# Nanobody variants against a BolA-like protein

An arginine sits on a helix of the target, a BolA-like protein from Alveolata, offering both hydrogen-bond donors and a long side chain to pack against.

Target sequence: MFRSLVRMVDQEVVRKKLVDTLKPALLEVNDVSGGCGASYDALIVSDAFEGKRLLDRQRLVNDALKEELKDIHAFTMKCVTPAEWEKRKPS

Starting nanobody: EVQLLESGGGEVQPGGSLRLSCAASGFTLYYYGMSWYRQAPGKQREWVSIIDLQGRTRYAESVKGRFTISRDNAKNTLYLQMSSLRAEDTAVYYCARHTGHYPGFPDVADADYWGQGTLVTVKP

Structure prediction before any mutation:
Amino acid sequence: MFRSLVRMVDQEVVRKKLVDTLKPALLEVNDVSGGCGASYDALIVSDAFEGKRLLDRQRLVNDALKEELKDIHAFTMKCVTPAEWEKRKPS
Amino acid sequence: EVQLLESGGGEVQPGGSLRLSCAASGFTLYYYGMSWYRQAPGKQREWVSIIDLQGRTRYAESVKGRFTISRDNAKNTLYLQMSSLRAEDTAVYYCARHTGHYPGFPDVADADYWGQGTLVTVKP
């Protein structure tokens, strides 16, 4: 019975690691696996990405989450600076 | 499981002060945006204040200078210090957890968990 309630990786663990490492201005972390903690979609808005190309930004996130990613099936991310985010939001 | 429990509401005279508390359980408050909303009788729920991930605070114009949002991470508790209270501040006050919203005011659709509310009555 309790095994059906066990999550692969708790959303809060992901949020903690990202907040502590990247100090984001805005962070969305969505469990897209129906609450199982197996798949996440994230928006990370951080000054830590300034001057970095997309692959380097992704590496920075992957390094921050390297322990958690061992147990996450899919992790989709959007990594932008606050300046880039401001330019996108007018639709 | 996520729960938010507001307290500290009550009756107060105009010009008075109250401090509302929101005890969070099932999550660490520090890693989320947190806000206060209020709903007066017959009115739509309206945003009051937010504290974001970086500790920055914002206020609705109607309460700016009179209300202060804060948090105590050791107690996992959000606060709203209200002063210079007016009759129009009479409402049920709710705390809310957000998935993130930048820039601008969070709206009701961005909150994923709500407390049950605590009533503040400012006597005429």

That arginine is R15, numbering sequentially along each chain rather than by an antibody scheme. The binder's CDR1 loop meets this helix, while CDR2 lies along target residues K23 to L27. All structures and effects here come from computation, not experiment. Each trial is compared with the parent sequence, the best design so far.

## Trial 1

Before I order Y31→W, does it hurt binding? Yes, predicted binding suffers. In CDR1, Y31 rests against target K16 and V19, and its backbone hydrogen-bonds to R15. Tryptophan yields no reliable pose, perhaps because it is too bulky.

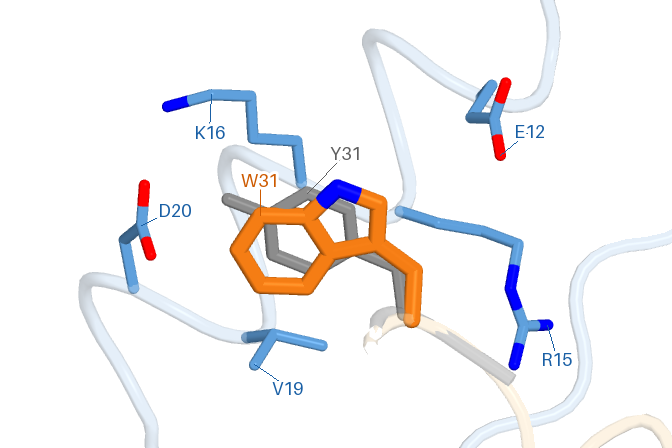
Y31→W, with the old side chain gray, the new one orange, and target E12, R15, K16, V19 and D20 blue. These views use one predicted model apiece and draw its polar contacts as dashes; the text follows the consensus of the predictions, so the two can differ.

## Trial 2

Does Y31→N strengthen the binder's hold? No, modelled binding gets weaker. The variant cannot be placed with confidence; a short polar amide may cover target V19 poorly.

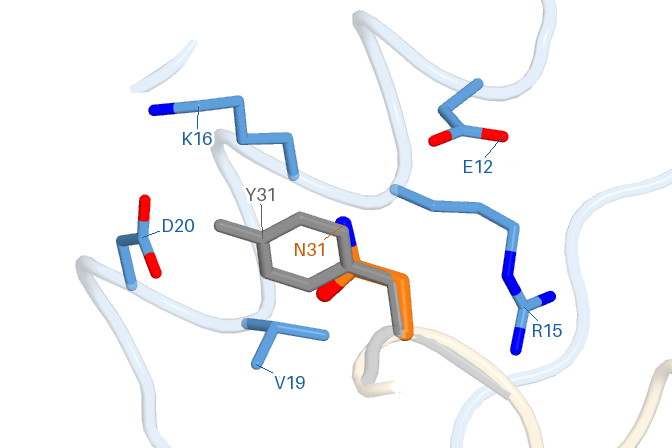
Y31→N laid onto the parent's pose, near target R15, K16 and V19.

## Trial 3

Does Y31→Q with R56→Q bind better or worse than the parent sequence? Worse; predicted binding drops. Binder R56, in CDR2, only grazes target A25, so losing the Y31 ring is the likelier cause, but the mutations are not separated and the pose is uncertain.

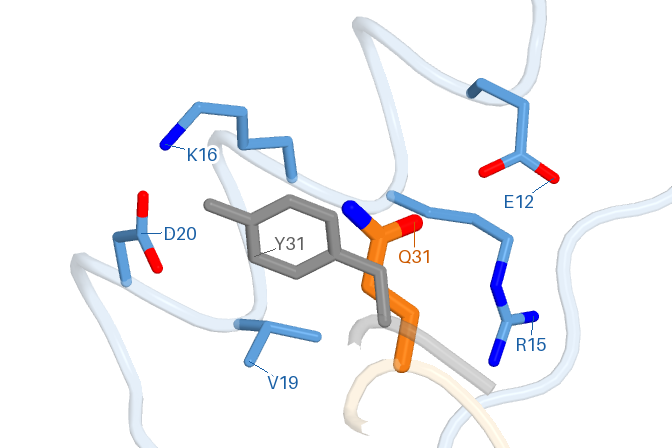
Y31→Q beside target R15, K16 and V19.

## Trial 4

True or false: T99→N strengthens binding. True, predicted binding improves greatly. In CDR3, threonine merely brushes target R15, L27 and E28. Asparagine hydrogen-bonds to R15, N30 and the V29 backbone, packs against E28, and also reaches R15 through its own backbone. Its amide, both donor and acceptor, appears to link the target's helix and strand. The mutation is carried forward.

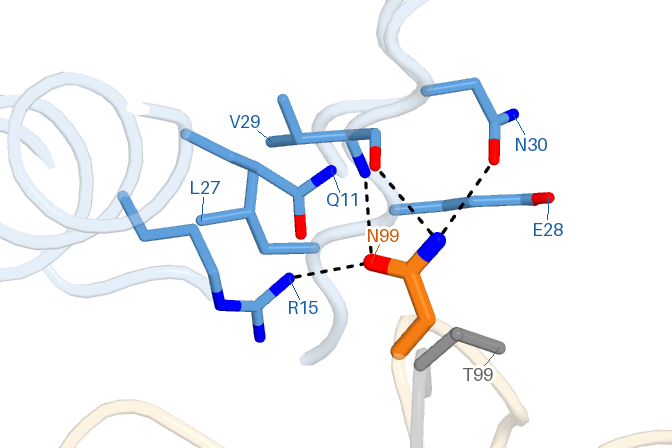
T99→N among target R15, E28, V29 and N30.

## Trial 5

Before Y32→H goes on the order sheet, does it hurt binding? No, it is predicted to be essentially neutral. In CDR1, Y32 leans on target R15. Histidine packs against and hydrogen-bonds to both E12 and R15, yet the added contacts bring no clear gain, and tyrosine stays.

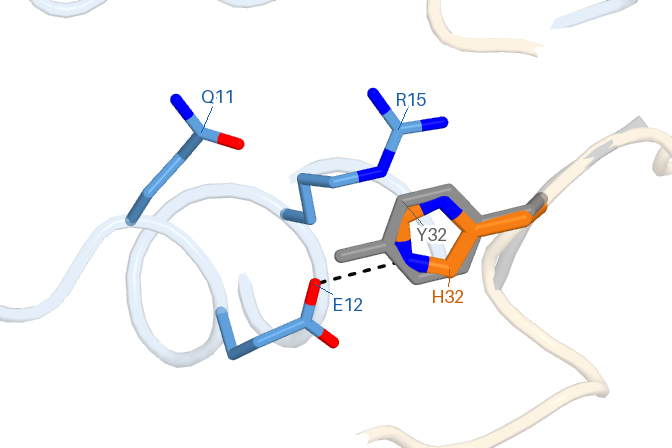
Y32→H beside target Q11, E12 and R15.

## Trial 6

Does N99→Q tighten the binder's grip? No, computed binding gets much weaker. Glutamine still bonds to target R15, N30 and the V29 backbone, but the E28 packing and the bond from its own backbone to R15 disappear. It now packs against R15, and binder Y30 meets target V19. The longer side chain may fit this polar spot awkwardly.

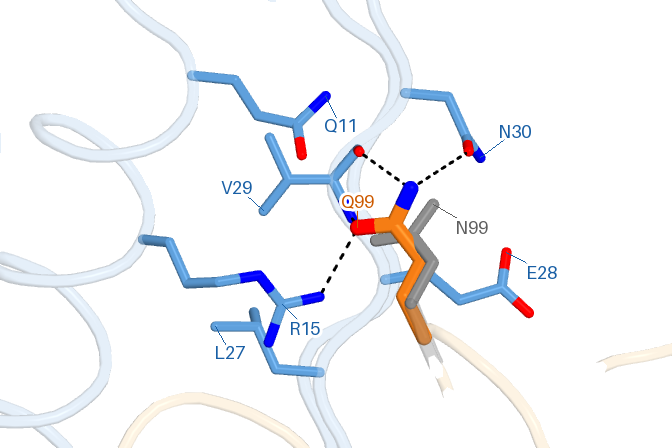
N99→Q among target R15, E28, V29 and N30.

## Trial 7

Is Y32→F a better or worse binder than the parent sequence? Neither; the prediction is about the same. Either ring lies against target R15, suggesting that the hydroxyl adds little. The parent sequence stands.

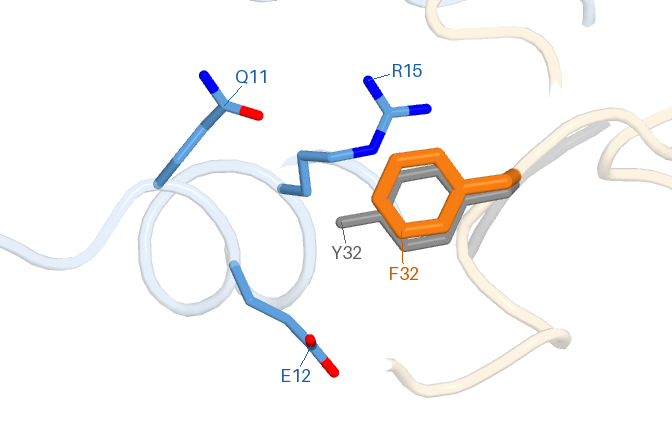
Y32→F beside target Q11, E12 and R15.

## Trial 8

True or false: Y102→R strengthens binding. True, modelled binding improves. In the parent sequence, CDR3's Y102 packs against target W85 and E86 and hydrogen-bonds to E86. Arginine only skims W85, but binder P103 gains packing against target R88, and the binder's G104 backbone bonds to E86. The benefit may therefore come from the loop resettling. The mutation is kept.

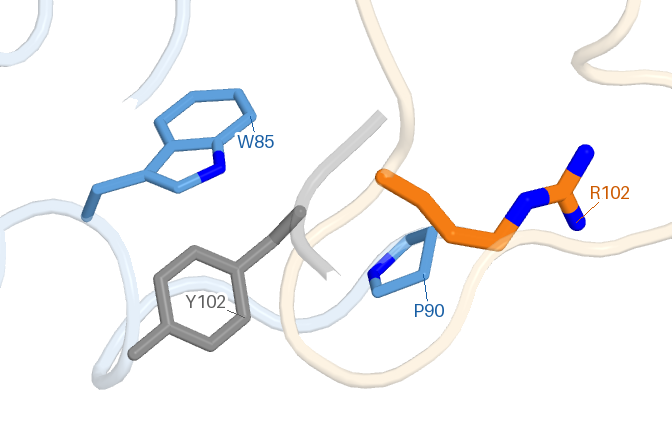
Y102→R near target W85 and P90, with the old binder laid onto the new pose.

## Trial 9

Before I order Y32→S with H101→R, does the pair hurt binding? Yes, predicted binding suffers badly. Binder Y32 now hydrogen-bonds to target E12 besides resting on R15, and CDR3's H101 covers target L26. No dependable pose emerges, and the loss of either ring could be responsible.

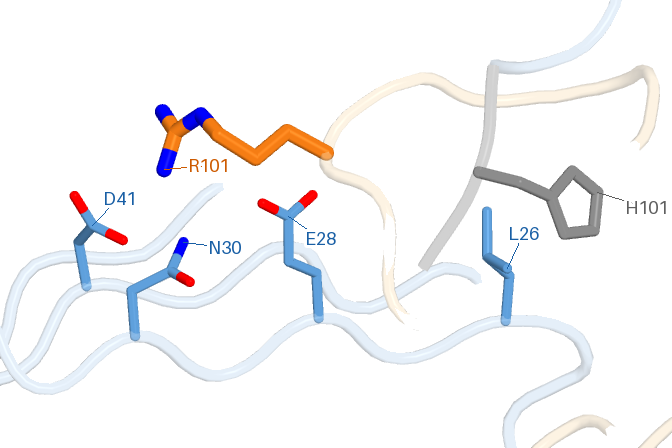
H101→R laid onto the parent's pose, near target L26, E28, N30 and D41.

## Trial 10

Does Y32→F strengthen the hold now that the binder carries R102? No, computed binding stays roughly where it was. Phenylalanine gives up the hydrogen bond to target E12 but still lies against R15, so that bond seems dispensable. Tyrosine remains.

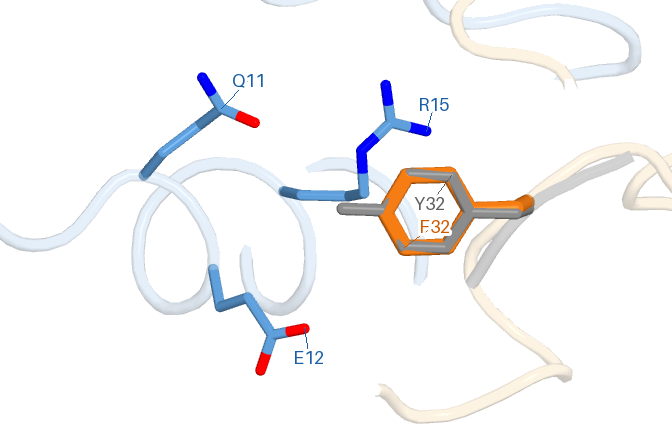
Y32→F near target Q11, E12 and R15.

## Trial 11

Does Q54→M with H101→T bind better or worse than the parent sequence? Much worse; predicted binding drops sharply. In CDR2, Q54 bonds to the target's K23 backbone and packs against P24 and A25; methionine touches K23 and P24 but lacks the amide for that bond. Threonine hardly reaches target L26. Binder Y31 also stops packing against target R15, and binder P103 and G104 let go of R88 and E86. Neither mutation can be blamed alone.

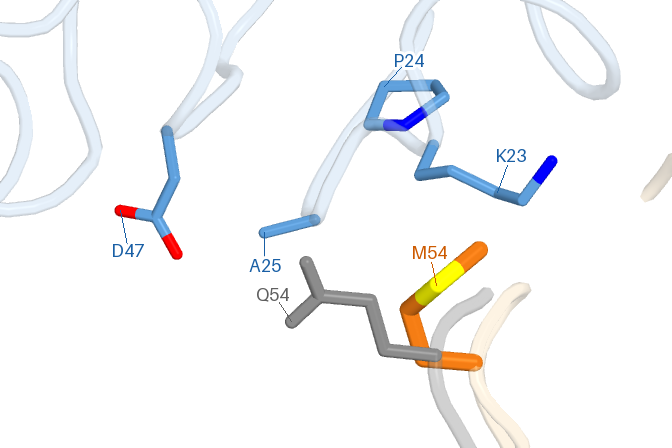
Q54→M beside target K23, P24, A25 and D47.

## Trial 12

True or false: N99→Q strengthens binding alongside binder R102. False; modelled binding again gets much weaker. Glutamine keeps the bonds to target R15, N30 and V29, this time retains the E28 packing, and adds packing against R15. The contacts do not explain the loss.

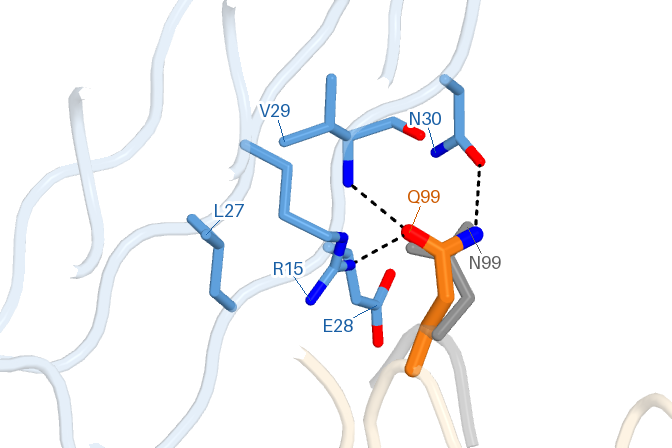
N99→Q near target R15, E28, V29 and N30.

## Trial 13

Before H101→D goes on the order sheet, does it hurt binding? Yes, binding is expected to suffer. Aspartate trades packing against target L26 for a salt bridge with K89, and binder G104 loses its bond to target E86. The charge pair probably cannot repay those losses.

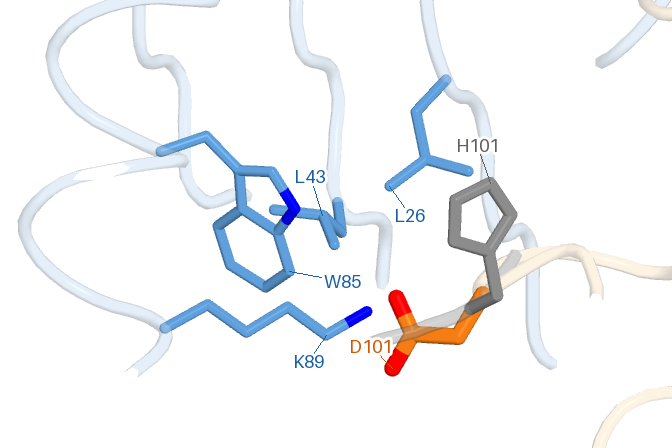
H101→D among target L26, L43, W85 and K89.

## Trial 14

Does Y30→F strengthen the binder's hold? No, predicted binding stays about level. In CDR1, Y30 has no consistent target contact, and phenylalanine only grazes target V19, so little changes at the interface. The mutation is not kept.

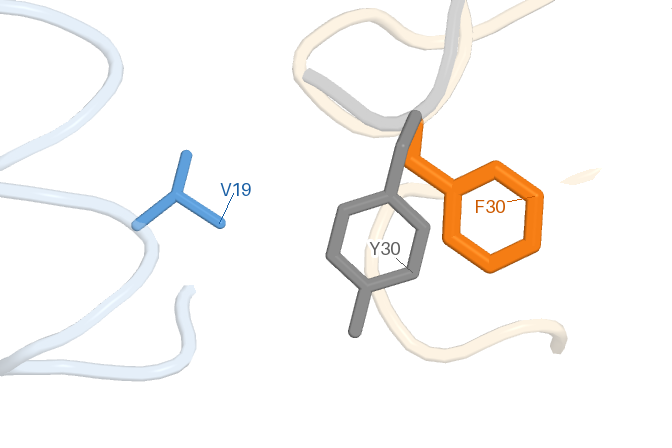
Y30→F near target V19.

## Trial 15

Would P103→L bind better or worse than the parent sequence? Worse; computed binding drops. Proline nestles against target W85, E86 and R88, while leucine keeps only W85. Binder Y31 and L53 lose packing against target R15 and P24 respectively, and binder G104 loses its E86 bond. Proline's rigid ring may hold CDR3 in a shape that seats the whole binder.

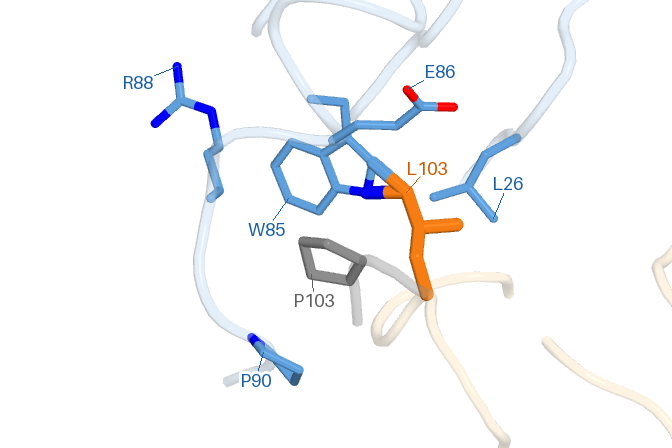
P103→L beside target W85, E86 and R88.

## Trial 16

True or false: N99→Y with P103→A strengthens binding. False; predicted binding is far weaker, and no trustworthy pose results. Tyrosine may crowd the space between target R15 and N30, and alanine may loosen the loop beside W85, but their effects cannot be separated.

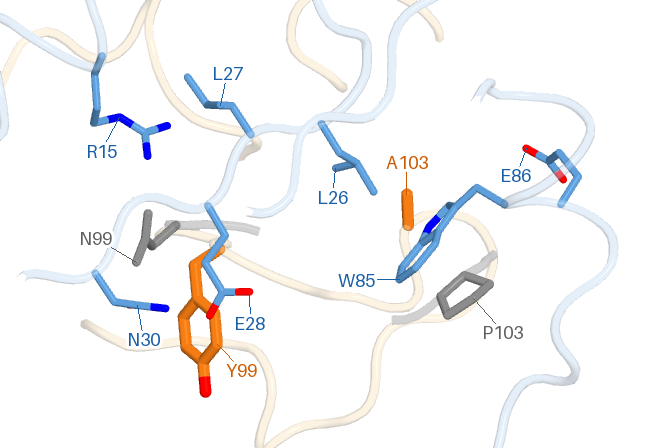
N99→Y and P103→A with target R15, N30, W85 and E86.

## Trial 17

Before I order N99→L, does it hurt binding? Yes, modelled binding suffers severely. Leucine loses the hydrogen bonds to target R15, N30 and V29 and only brushes L26 and E28; binder G104 also releases target E86. Since leucine is close to asparagine in size, polarity appears to matter here.

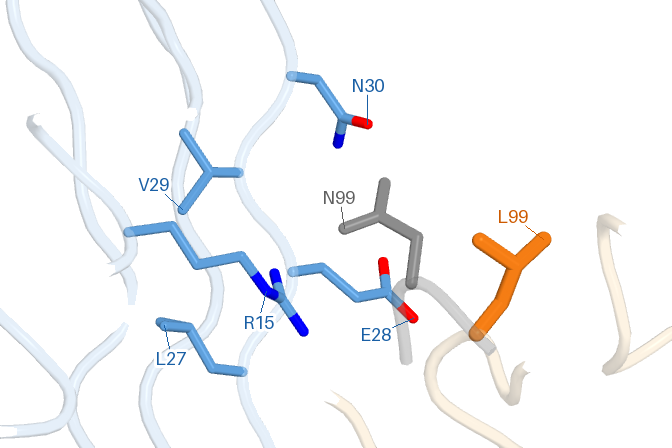
N99→L among target R15, E28, V29 and N30.

## Trial 18

Does Y30→K with Y31→L strengthen the binder's hold? Yes, predicted binding improves. Like Y30, K30 makes no lasting target contact. L31 keeps its backbone bond to target R15 and its packing against K16 and V19, but sheds tyrosine's packing against R15 and D20. Binder G100 gains a backbone-to-backbone hydrogen bond with target L27, while binder L53 leaves target L26. A smaller hydrophobic residue may let the binder settle differently, though neither mutation is tested alone. Both are kept.

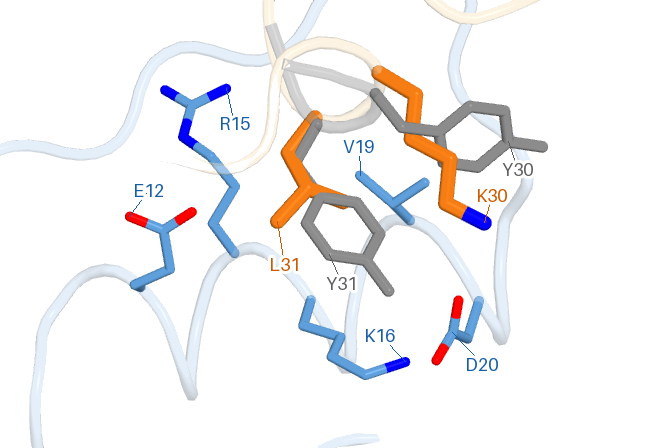
Y31→L and Y30→K near target R15, K16, V19 and D20.

## What the target wants from a binder

The best design carries Y30→K, Y31→L, T99→N and Y102→R. Its interface is confidently modelled, and it is predicted to bind far better than the start.

Final sequence: EVQLLESGGGEVQPGGSLRLSCAASGFTLKLYGMSWYRQAPGKQREWVSIIDLQGRTRYAESVKGRFTISRDNAKNTLYLQMSSLRAEDTAVYYCARHNGHRPGFPDVADADYWGQGTLVTVKP

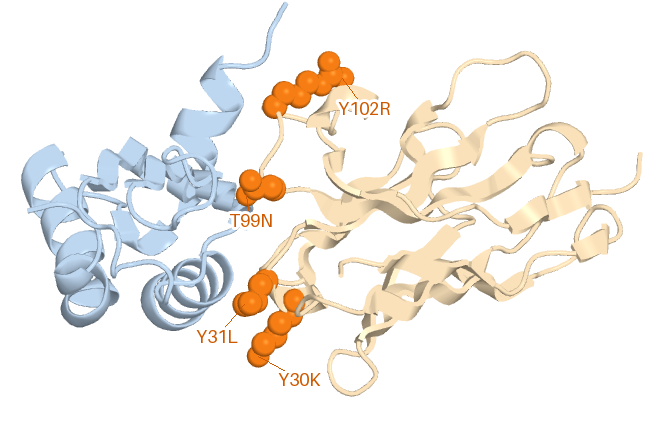
The final complex, with the target pale blue, the binder pale orange, and side chains that differ from the start as orange spheres.

Above all, the predictions favor asparagine at binder position 99, a short amide that bonds to target R15, N30 and the V29 backbone. Threonine, glutamine and leucine all fare far worse. Further along CDR3, they favor histidine at 101 over target L26, arginine over tyrosine at 102, and proline at 103 against target W85 and R88, with the backbones of binder G100 and G104 bonding to target L27 and E86.

In CDR1, they favor a moderately sized hydrophobic side chain at 31 against target K16 and V19. Position 32 accepts tyrosine, phenylalanine or histidine against target R15, while position 30 makes little contact. In CDR2, L53 and Q54 cover target P24 and A25, though neither is varied alone. The changes to avoid, by these predictions, are tryptophan or a polar amide at 31, aspartate at 101, leucine at 103, and a longer or nonpolar side chain at 99.